# A nanobody against a Pectobacterium HEAT repeat protein

The target is a HEAT repeat domain-containing protein from Pectobacterium.

Target sequence: MKNNKEIMEKFDSLCYDEKIEFLADFQENLDLDIANFLMEVSLNRRNDDELRIEAIKVIGLYKGQYDDREIKGKLFSIVFSEDEDDEVKVYVLNTLSFLDLDGKDIELAKKIINSNEYILVREAAFSLVSNNKNIPEARDVLFSLKDDEVFGKSAQRELN

Starting nanobody, numbered sequentially along the chain: QVQLVESGGGLVQAEGSLRLSCLVSGDIPRGYIMGWYRQAPGKQREFVARIFPNGSTDYADSVRGRFTISKDNSKKTLYLQMGSLQPEDTAVYYCRLQSFDSYWGQGTQVTVSS

Here is the predicted structure of the unmutated complex.
């Protein structure tokens, strides 16, 4: 079993394709230090989107293995970036849906739903809300969308 | 894609044991969580146990210490060893594979007689 320093040093020593494979098949221990390391990979715009997405996927896959409070904020910052690729934003929103969400997170998703973002990004934010109906704010958002031209039928279905 | 087939359910007396199996086949994604869920008559489906790709595990409080999740990657099989079974463990048990999509098995009935 590798300690955190060994995991980070191994990753840094890998070439691009090996980094992708390491993340796609990630089996190391993932604590907050490693989650923050992967978050830095995801935030670094010098990395190609494929690598950033693989790091984001690992963060989501290992939900509950680390305190996600600050990580959630950094993930949302990617979605609110104007020069970020839409595909990255969709993967970030899908990853956020795996984490422990609260009403503050739902309010951020609501902003994305009601934004001028690309439709697939807005749909990912809608799915995040509809998958978390156990949170009162999520049901409130769905009620607010019942007459929406894009999401109205979907919101009505989720509310039954 | 992915097909999940549960087996090992049945009727057992209280304090007994059962081992559930879940065979995974098809186009299995690279990174995924495997887990067990259960649904008792008239209740919502609830989390029982999950195992992460790195082998770490998570359990519902109601089963911690009595149930053990494990996997055998060579056999592509997920296991749930259930010990000290009680009537309230009676349910249909479902295997789940989760990546960005979720796949569910058909379920296997576990009945614990008092």
């Amino acid at each position: 079993m590798k300690n955190n320093k060994e995991i980070m040093e191994k990753f840094d020593s890998l070439c691009y394709d090996e980094k992708i494979e390491f993340l796609a098949d990630f089996q190391e221990n993932l604590d907050l230090d490693i989650a923050n390391f992967l978050m830095e990979v995801s935030l670094n715009r010098r990395n190609d989107d494929e690598l950033r997405i693989e790091a984001i996927k690992v963060i989501g896959l290992y939900k509950g293995q680390y305190d996600d409070r600050e990580i959630k904020g950094k993930l949302f910052s990617i979605v609110f970036s104007e020069d970020e690729d839409d595909e990255v934003k969709v993967y970030v929103l899908n990853t956020l849906s795996f984490l422990d969400l609260d009403g503050k997170d739902i309010e951020l998703a609501k902003k994305i739903i009601n934004s001028n973002e690309y439709i697939l990004v807005r749909e990912a934010a809608f799915s995040l809300v509809s998958n978390n109906k156990n949170i009162p704010e999520a049901r409130d958002v769905l009620f607010s969308l019942k007459d929406d031209e894009v999401f109205g039928k979907s919101a009505q279905r989720e509310l039954n | 894609q992915v097909q999940l087939v549960e087996s090992g359910g049945g009727l057992v007396q209280a304090e007994g044991s059962l081992r559930l199996s879940c065979l995974v086949s098809g186009d299995i994604p690279r990174g995924y969580i495997m887990g067990w869920y259960r649904q008792a008559p008239g209740k919502q489906r609830e989390f029982v146990a999950r195992i992460f790709p790195n082998g770490s595990t998570d359990y519902a409080d109601s089963v911690r210490g009595r149930f053990t999740i494990s996997k055998d990657n060579s056999k592509k099989t997920l296991y749930l060893q259930m010990g000290s079974l009680q009537p309230e463990d009676t349910a249909v048990y479902y295997c789940r594979l989760q990546s960005f999509d979720s796949y569910w098995g058909q379920g296997t009935q576990v009945t614990v007689s008092s």

All structures and binding effects described here are computed predictions rather than measurements.

## CDR2 and the surface around target Tyr62

Trial 1 makes the replacements Pro53→Ile, Asn54→Phe and Ser99→His in the nanobody. Pro53 rests on target Leu61 and Tyr62, while Ser99 only grazes target Phe98. Asn54 packs against target Gln27, Glu28 and Tyr62, hydrogen-bonds to the Glu28 backbone, and bonds through its own backbone to Tyr62. The combination is predicted to be strongly deleterious relative to the parent sequence, meaning the best design so far, which stays in place after any deleterious trial. No reliable binding pose emerges. Phenylalanine cannot reproduce asparagine's side-chain hydrogen bond, but any of the replacements could be responsible.

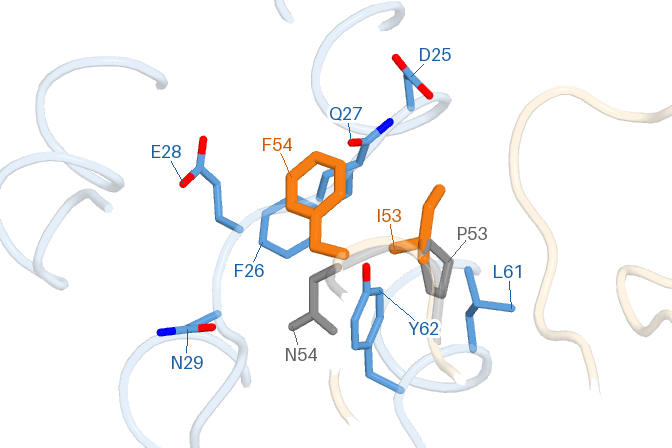
Asn54→Phe and Pro53→Ile near target Gln27, Glu28, Leu61 and Tyr62, with old side chains gray, new ones orange and target residues blue. Dashes in these pictures mark polar contacts in a single prediction; the text follows the consensus of the predictions, so the two can differ.

Trial 2 changes only the asparagine that bridges target Glu28 and Tyr62, with Asn54→Arg. This too is predicted to be strongly deleterious, and the model cannot place the nanobody with confidence. In this arrangement, a long arginine may not fit where the short amide reaches the target backbone.

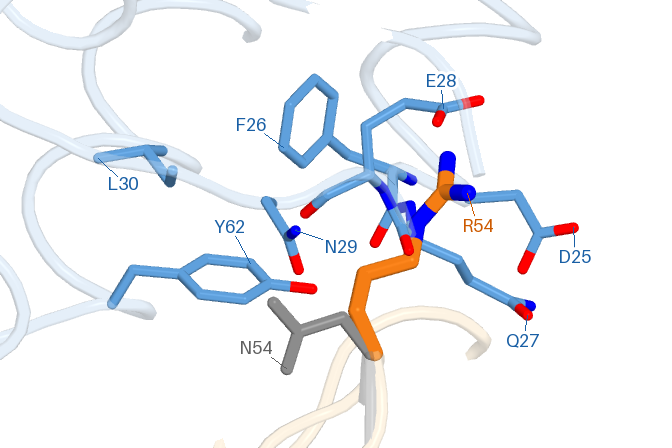
Asn54→Arg with target Gln27, Glu28, Asn29 and Tyr62.

Trial 3 pairs Ile33→Val with Phe52→Tyr. Ile33 touches target Leu61, and Phe52 lies against target Tyr62 and Gln65. The pair is predicted to be beneficial and enters the parent sequence. Val33 still meets Leu61, while Tyr52 keeps the ring's packing and adds a hydrogen bond to the target Lys63 backbone. Nanobody Asp58 also gains a hydrogen bond to Gln65. The new hydroxyl is a plausible source of the gain, though valine may contribute.

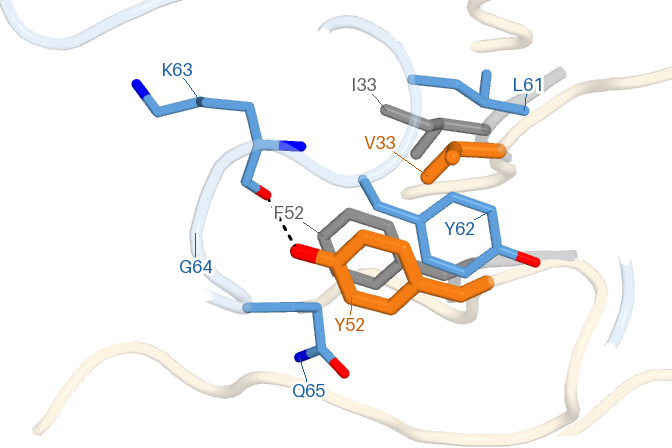
Phe52→Tyr and Ile33→Val beside target Leu61, Tyr62, Lys63 and Gln65.

Trial 4 combines Tyr52→Phe, Asn54→Ala and Gln98→Glu. Tyr52 and Asn54 hydrogen-bond to the target backbone at Lys63 and Glu28, respectively, and nanobody Gln98 packs on target Phe98. The predicted effect is strongly deleterious. The nanobody shifts, bringing Phe52 against target Leu61, Lys63 and Phe98, and Ala54 against Tyr62 and Gln65; Glu98 stays on Phe98. Nanobody Asp58 trades its Gln65 bond for a salt bridge with Lys63, while Pro53 leaves target Tyr62 and Phe100 leaves target Asn94. The lost hydrogen bonds at positions 52 and 54 may have helped hold the loop in place.

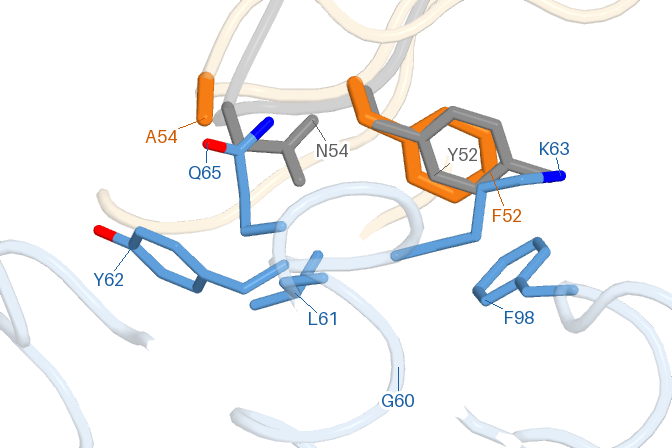
Tyr52→Phe and Asn54→Ala with target Leu61, Tyr62, Lys63, Gln65 and Phe98.

## CDR1, CDR2 and the target's Glu21 to Gln65 region

Trial 5 joins Arg30→Tyr to Asn54→Arg. Arg30 forms a salt bridge with target Glu21 and touches Ala24, while Asn54 still links target Glu28 and Tyr62. Together they are predicted to be strongly deleterious, leaving no dependable pose. Tyrosine cannot make the salt bridge, but Arg54 alone gave a similar result in trial 2, so the cost at position 30 is unclear.

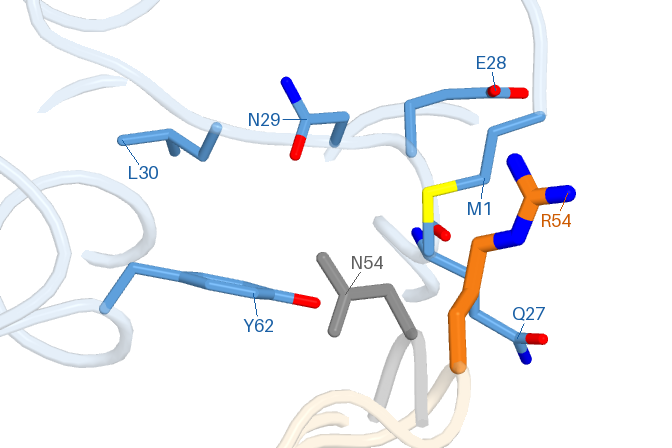
Asn54→Arg near target Gln27, Glu28, Asn29 and Tyr62.

Trial 6 introduces Gly31→Arg, Asn54→Arg and Asp58→Ser. Gly31 makes a backbone hydrogen bond with target Ala24, Asn54 keeps its contacts around Glu28 and Tyr62, and Asp58 bonds to target Gln65. The set is predicted to be beneficial, and all three replacements carry forward.

The pose shifts. Arg31 packs on target Ala24, Leu61 and Tyr62, bonds to the Ala24 backbone and forms a salt bridge with Glu54, despite the like charge of nearby Lys57. Arg54 bonds to the target Gln27 backbone and rests on Tyr62, and Ser58 bonds to target Asp100. Nanobody Val33 reaches target Phe98, while framework Gln44 and Glu46 meet target Lys133 and Asn134. In exchange, Arg30 loses Glu21, and Tyr52 loses its Tyr62 packing and Lys63 bond. The new pose may accommodate Arg54 better, with Arg31 as an anchor and Ser58 avoiding repulsion from Asp100, but these contributions cannot be separated.

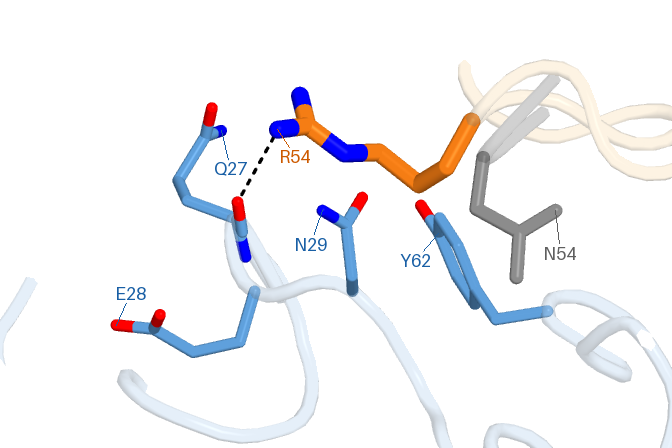
Asn54→Arg beside target Gln27, Glu28, Asn29 and Tyr62.

Trial 7 tests Tyr52→Asp with Ser56→Lys. Tyr52 now packs on target Lys63 and bonds to the Phe98 backbone, while Ser56 bonds to the Lys63 backbone and sits against Gly64 and Gln65. A strongly deleterious effect is predicted, with no well-defined complex. Aspartate lacks the ring's reach, and lysine brings bulk and positive charge near Lys63; either could be costly.

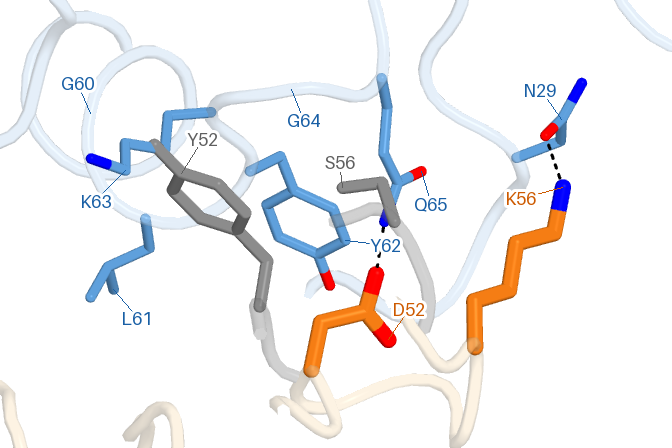
Tyr52→Asp and Ser56→Lys near target Tyr62, Lys63, Gly64 and Gln65.

Trial 8 makes Arg30→Tyr alone, at a residue that now has no persistent contact with the target. It is predicted to be strongly deleterious, and the pose becomes uncertain. Direct contacts do not explain this, although arginine's charge might suit the acidic surface nearby.

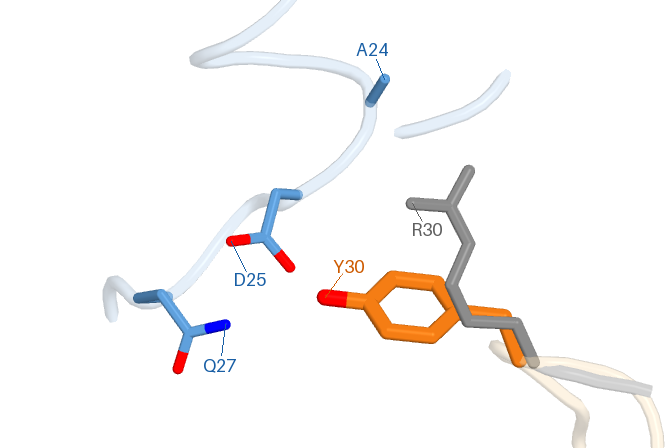
Arg30→Tyr with target Ala24, Asp25 and Gln27.

## CDR1, CDR3 and the surface around target Leu61 and Phe98

Trial 9 combines Arg31→Gly, Ser58→Trp and Phe100→Gln. Arg31 spans target Ala24, Glu54, Leu61 and Tyr62, and Ser58 bonds to target Asp100. Nanobody Phe100 packs against target Lys57, Leu61, Asn94 and Phe98. The variant is predicted to be strongly deleterious and has no trustworthy pose. It removes a salt-bridging side chain, enlarges a small polar one and gives up a hydrophobic ring, so several causes are plausible.

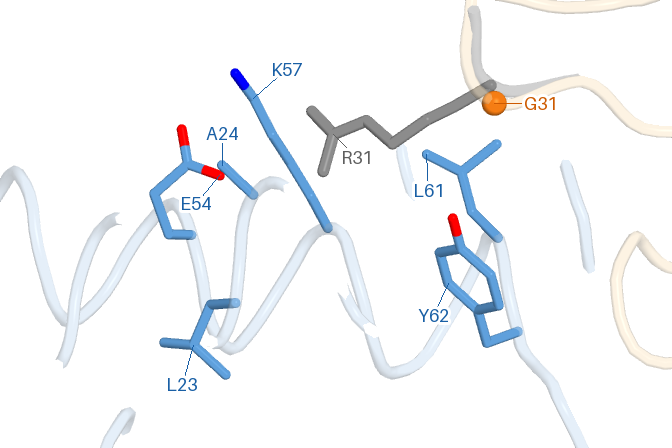
Arg31→Gly with target Ala24, Glu54, Lys57, Leu61 and Tyr62.

Trial 10 makes Arg30→Trp, Ser99→Thr and Phe100→Ile. Arg30 has no stable partner, Ser99 brushes target Phe98, and Phe100 covers the patch around target Leu61 and Phe98. The prediction is again strongly deleterious, without a settled pose. Isoleucine may cover less of the patch than a flat ring, but trial 8 shows that an aromatic residue at position 30 could be enough to account for the loss.

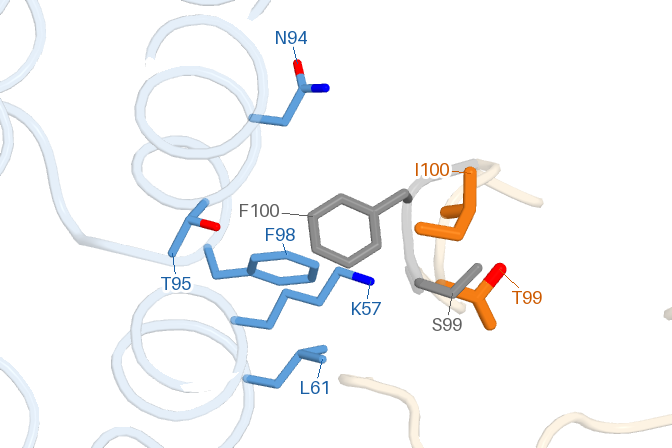
Phe100→Ile and Ser99→Thr near target Lys57, Leu61, Asn94 and Phe98.

Trial 11 brings together Arg31→Thr, Ser56→Gly and Thr57→Lys. Arg31 pairs with target Glu54, Ser56 bonds to the target Lys63 backbone, and the backbone of Thr57 bonds to target Gln65. These replacements are predicted to be strongly deleterious, and no convincing pose is found. Threonine cannot replace the salt bridge and glycine has no hydroxyl, which suggests, without isolating either, that those polar links matter.

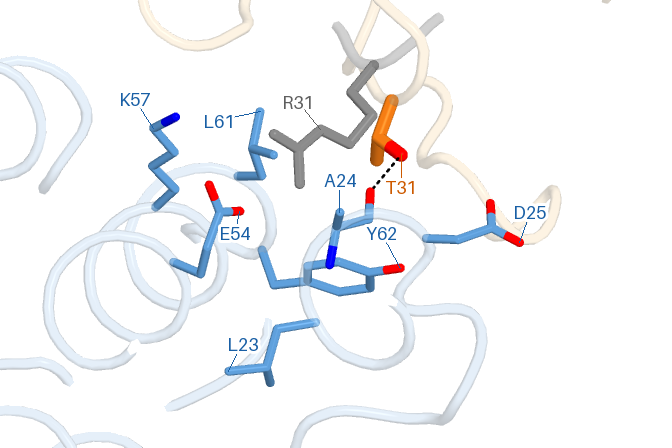
Arg31→Thr with target Ala24, Glu54, Leu61 and Tyr62.

Trial 12 makes Arg96→Lys in CDR3, where the arginine has no lasting target contact. The replacement is predicted to be strongly deleterious. Lys96 keeps the charge and likewise finds no steady partner, so the contacts offer no explanation. Arginine may help support the loop's shape.

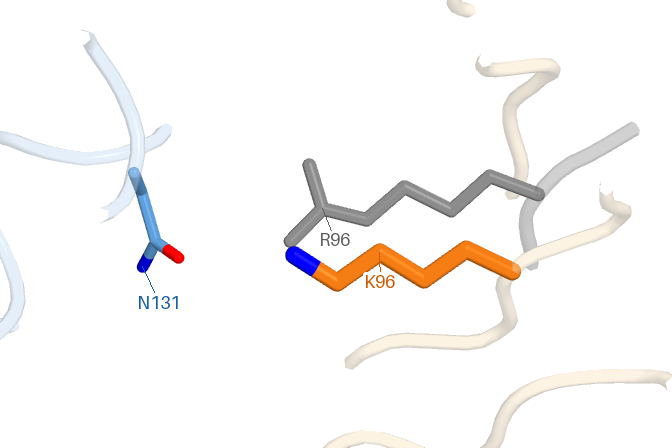
Arg96→Lys with target Asn131.

Trial 13 enlarges a CDR1 ring with Tyr32→Trp; the tyrosine only lightly touches target Leu61. This is predicted to be strongly deleterious. Trp32 makes no consistent target contact. Losing so faint a contact hardly explains the result, and the larger ring may instead disturb its neighbors, Arg31 and Val33.

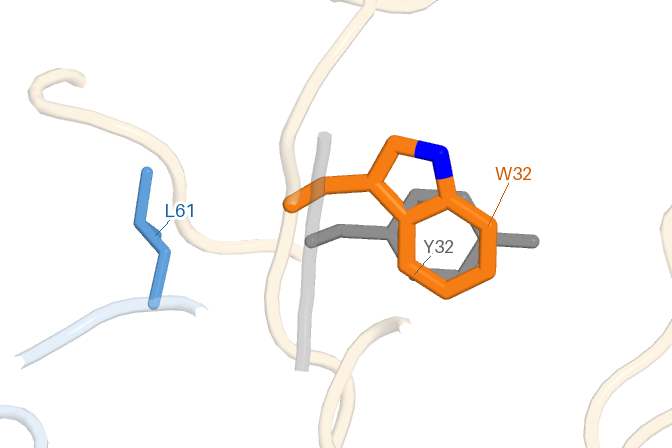
Tyr32→Trp with target Leu61.

## CDR2 along target Leu61 to Gln65

Trial 14 makes Tyr52→Met, replacing the residue that packs on target Lys63 and bonds to the Phe98 backbone. Methionine is predicted to be strongly deleterious, and the complex cannot be modelled confidently. A flexible hydrophobic chain seems a poor substitute for a rigid ring tipped with a hydroxyl.

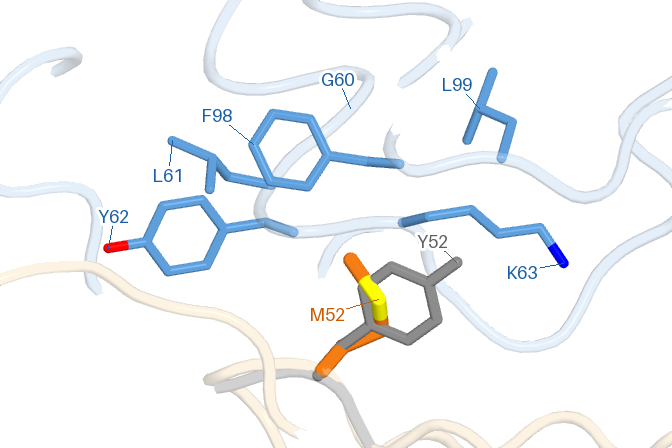
Tyr52→Met near target Leu61, Tyr62, Lys63 and Phe98.

Trial 15 tests Ser56→Ile, where serine bonds to the target Lys63 backbone and nestles against Gly64 and Gln65. The effect is predicted to be strongly deleterious. Ile56 packs on Lys63 and Gln65 but loses the hydrogen bond and the Gly64 contact. Nanobody Thr57 loses its bond to Gln65, Arg50 its salt bridge with target Asp100, and Glu46 its packing on target Asn134. New contacts from Arg30, Arg31 and Gln44 to target Glu21, Lys57 and Glu158, respectively, do not compensate. This turn probably needs a small hydrogen-bonding side chain.

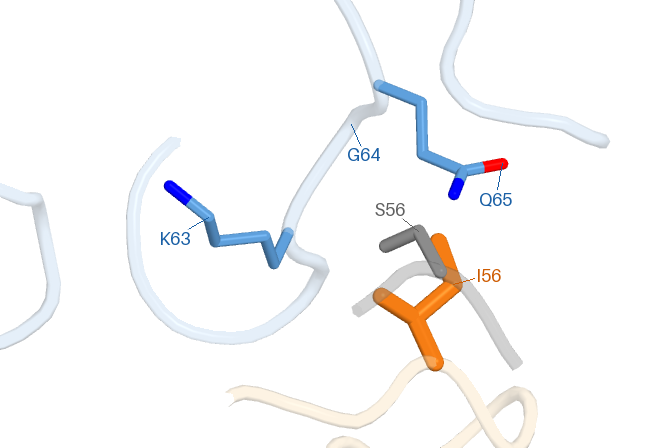
Ser56→Ile beside target Lys63, Gly64 and Gln65.

Trial 16 makes Pro53→Val, at a proline that rests on target Tyr62. The replacement is predicted to be strongly beneficial and is kept. Val53 packs on both Leu61 and Tyr62 and forms a backbone-to-backbone hydrogen bond with Leu61. Nanobody Arg50 and Tyr52 gain packing on target Phe98, and Gln44 bonds to the target Leu159 backbone, although Arg54 loses its Gln27 bond. Valine has the backbone NH that proline lacks, which likely permits the new bond. Isoleucine has one too, but in trial 1 it came with other replacements and an earlier pose.

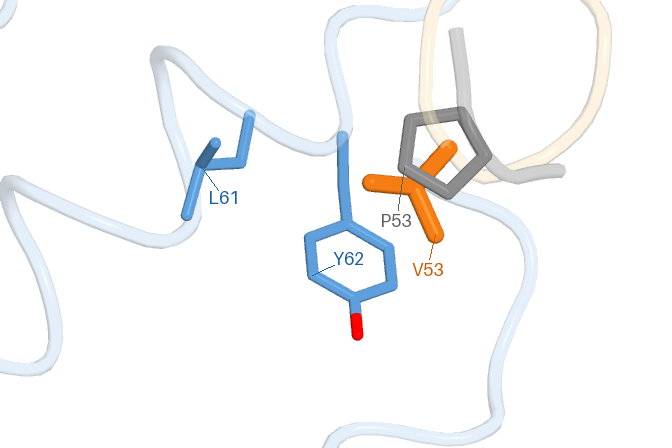
Pro53→Val beside target Leu61 and Tyr62.

## The whole interface

The best design overall comes from trial 16 and carries Gly31→Arg, Ile33→Val, Phe52→Tyr, Pro53→Val, Asn54→Arg and Asp58→Ser. Its interface is modelled with confidence, and it is predicted to bind far better than the starting nanobody.

Final sequence: QVQLVESGGGLVQAEGSLRLSCLVSGDIPRRYVMGWYRQAPGKQREFVARIYVRGSTSYADSVRGRFTISKDNSKKTLYLQMGSLQPEDTAVYYCRLQSFDSYWGQGTQVTVSS

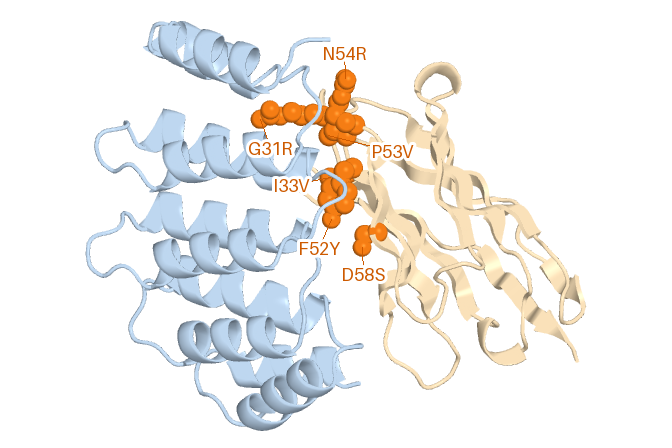
The final complex, with the target pale blue, the nanobody pale orange and side chains that differ from the start shown as orange spheres.

The predictions favor covering target Leu61, Tyr62 and Phe98 with compact hydrophobic residues at nanobody positions 33 and 53 and aromatic rings at 52 and 100. The clearest individual support is for valine at 53, tyrosine at 52 and serine at 56, each of which also hydrogen-bonds to the target backbone.

Around this core, the models favor positive charge facing the target's acidic residues: Arg30 pairs with Asp25, Arg31 with Glu54, and Arg50 with Asp100, which also bonds to Ser58. Arg54 reaches target Asn29 and Tyr62, but is supported only alongside Arg31 and Ser58.

The predictions argue against tyrosine at 30, tryptophan at 32, methionine at 52, isoleucine at 56 and lysine at 96. Removing Arg31 or Phe100 also looks risky, though both were replaced only in combinations. Even residues with little direct contact, such as Tyr32 and Arg96, appear worth preserving.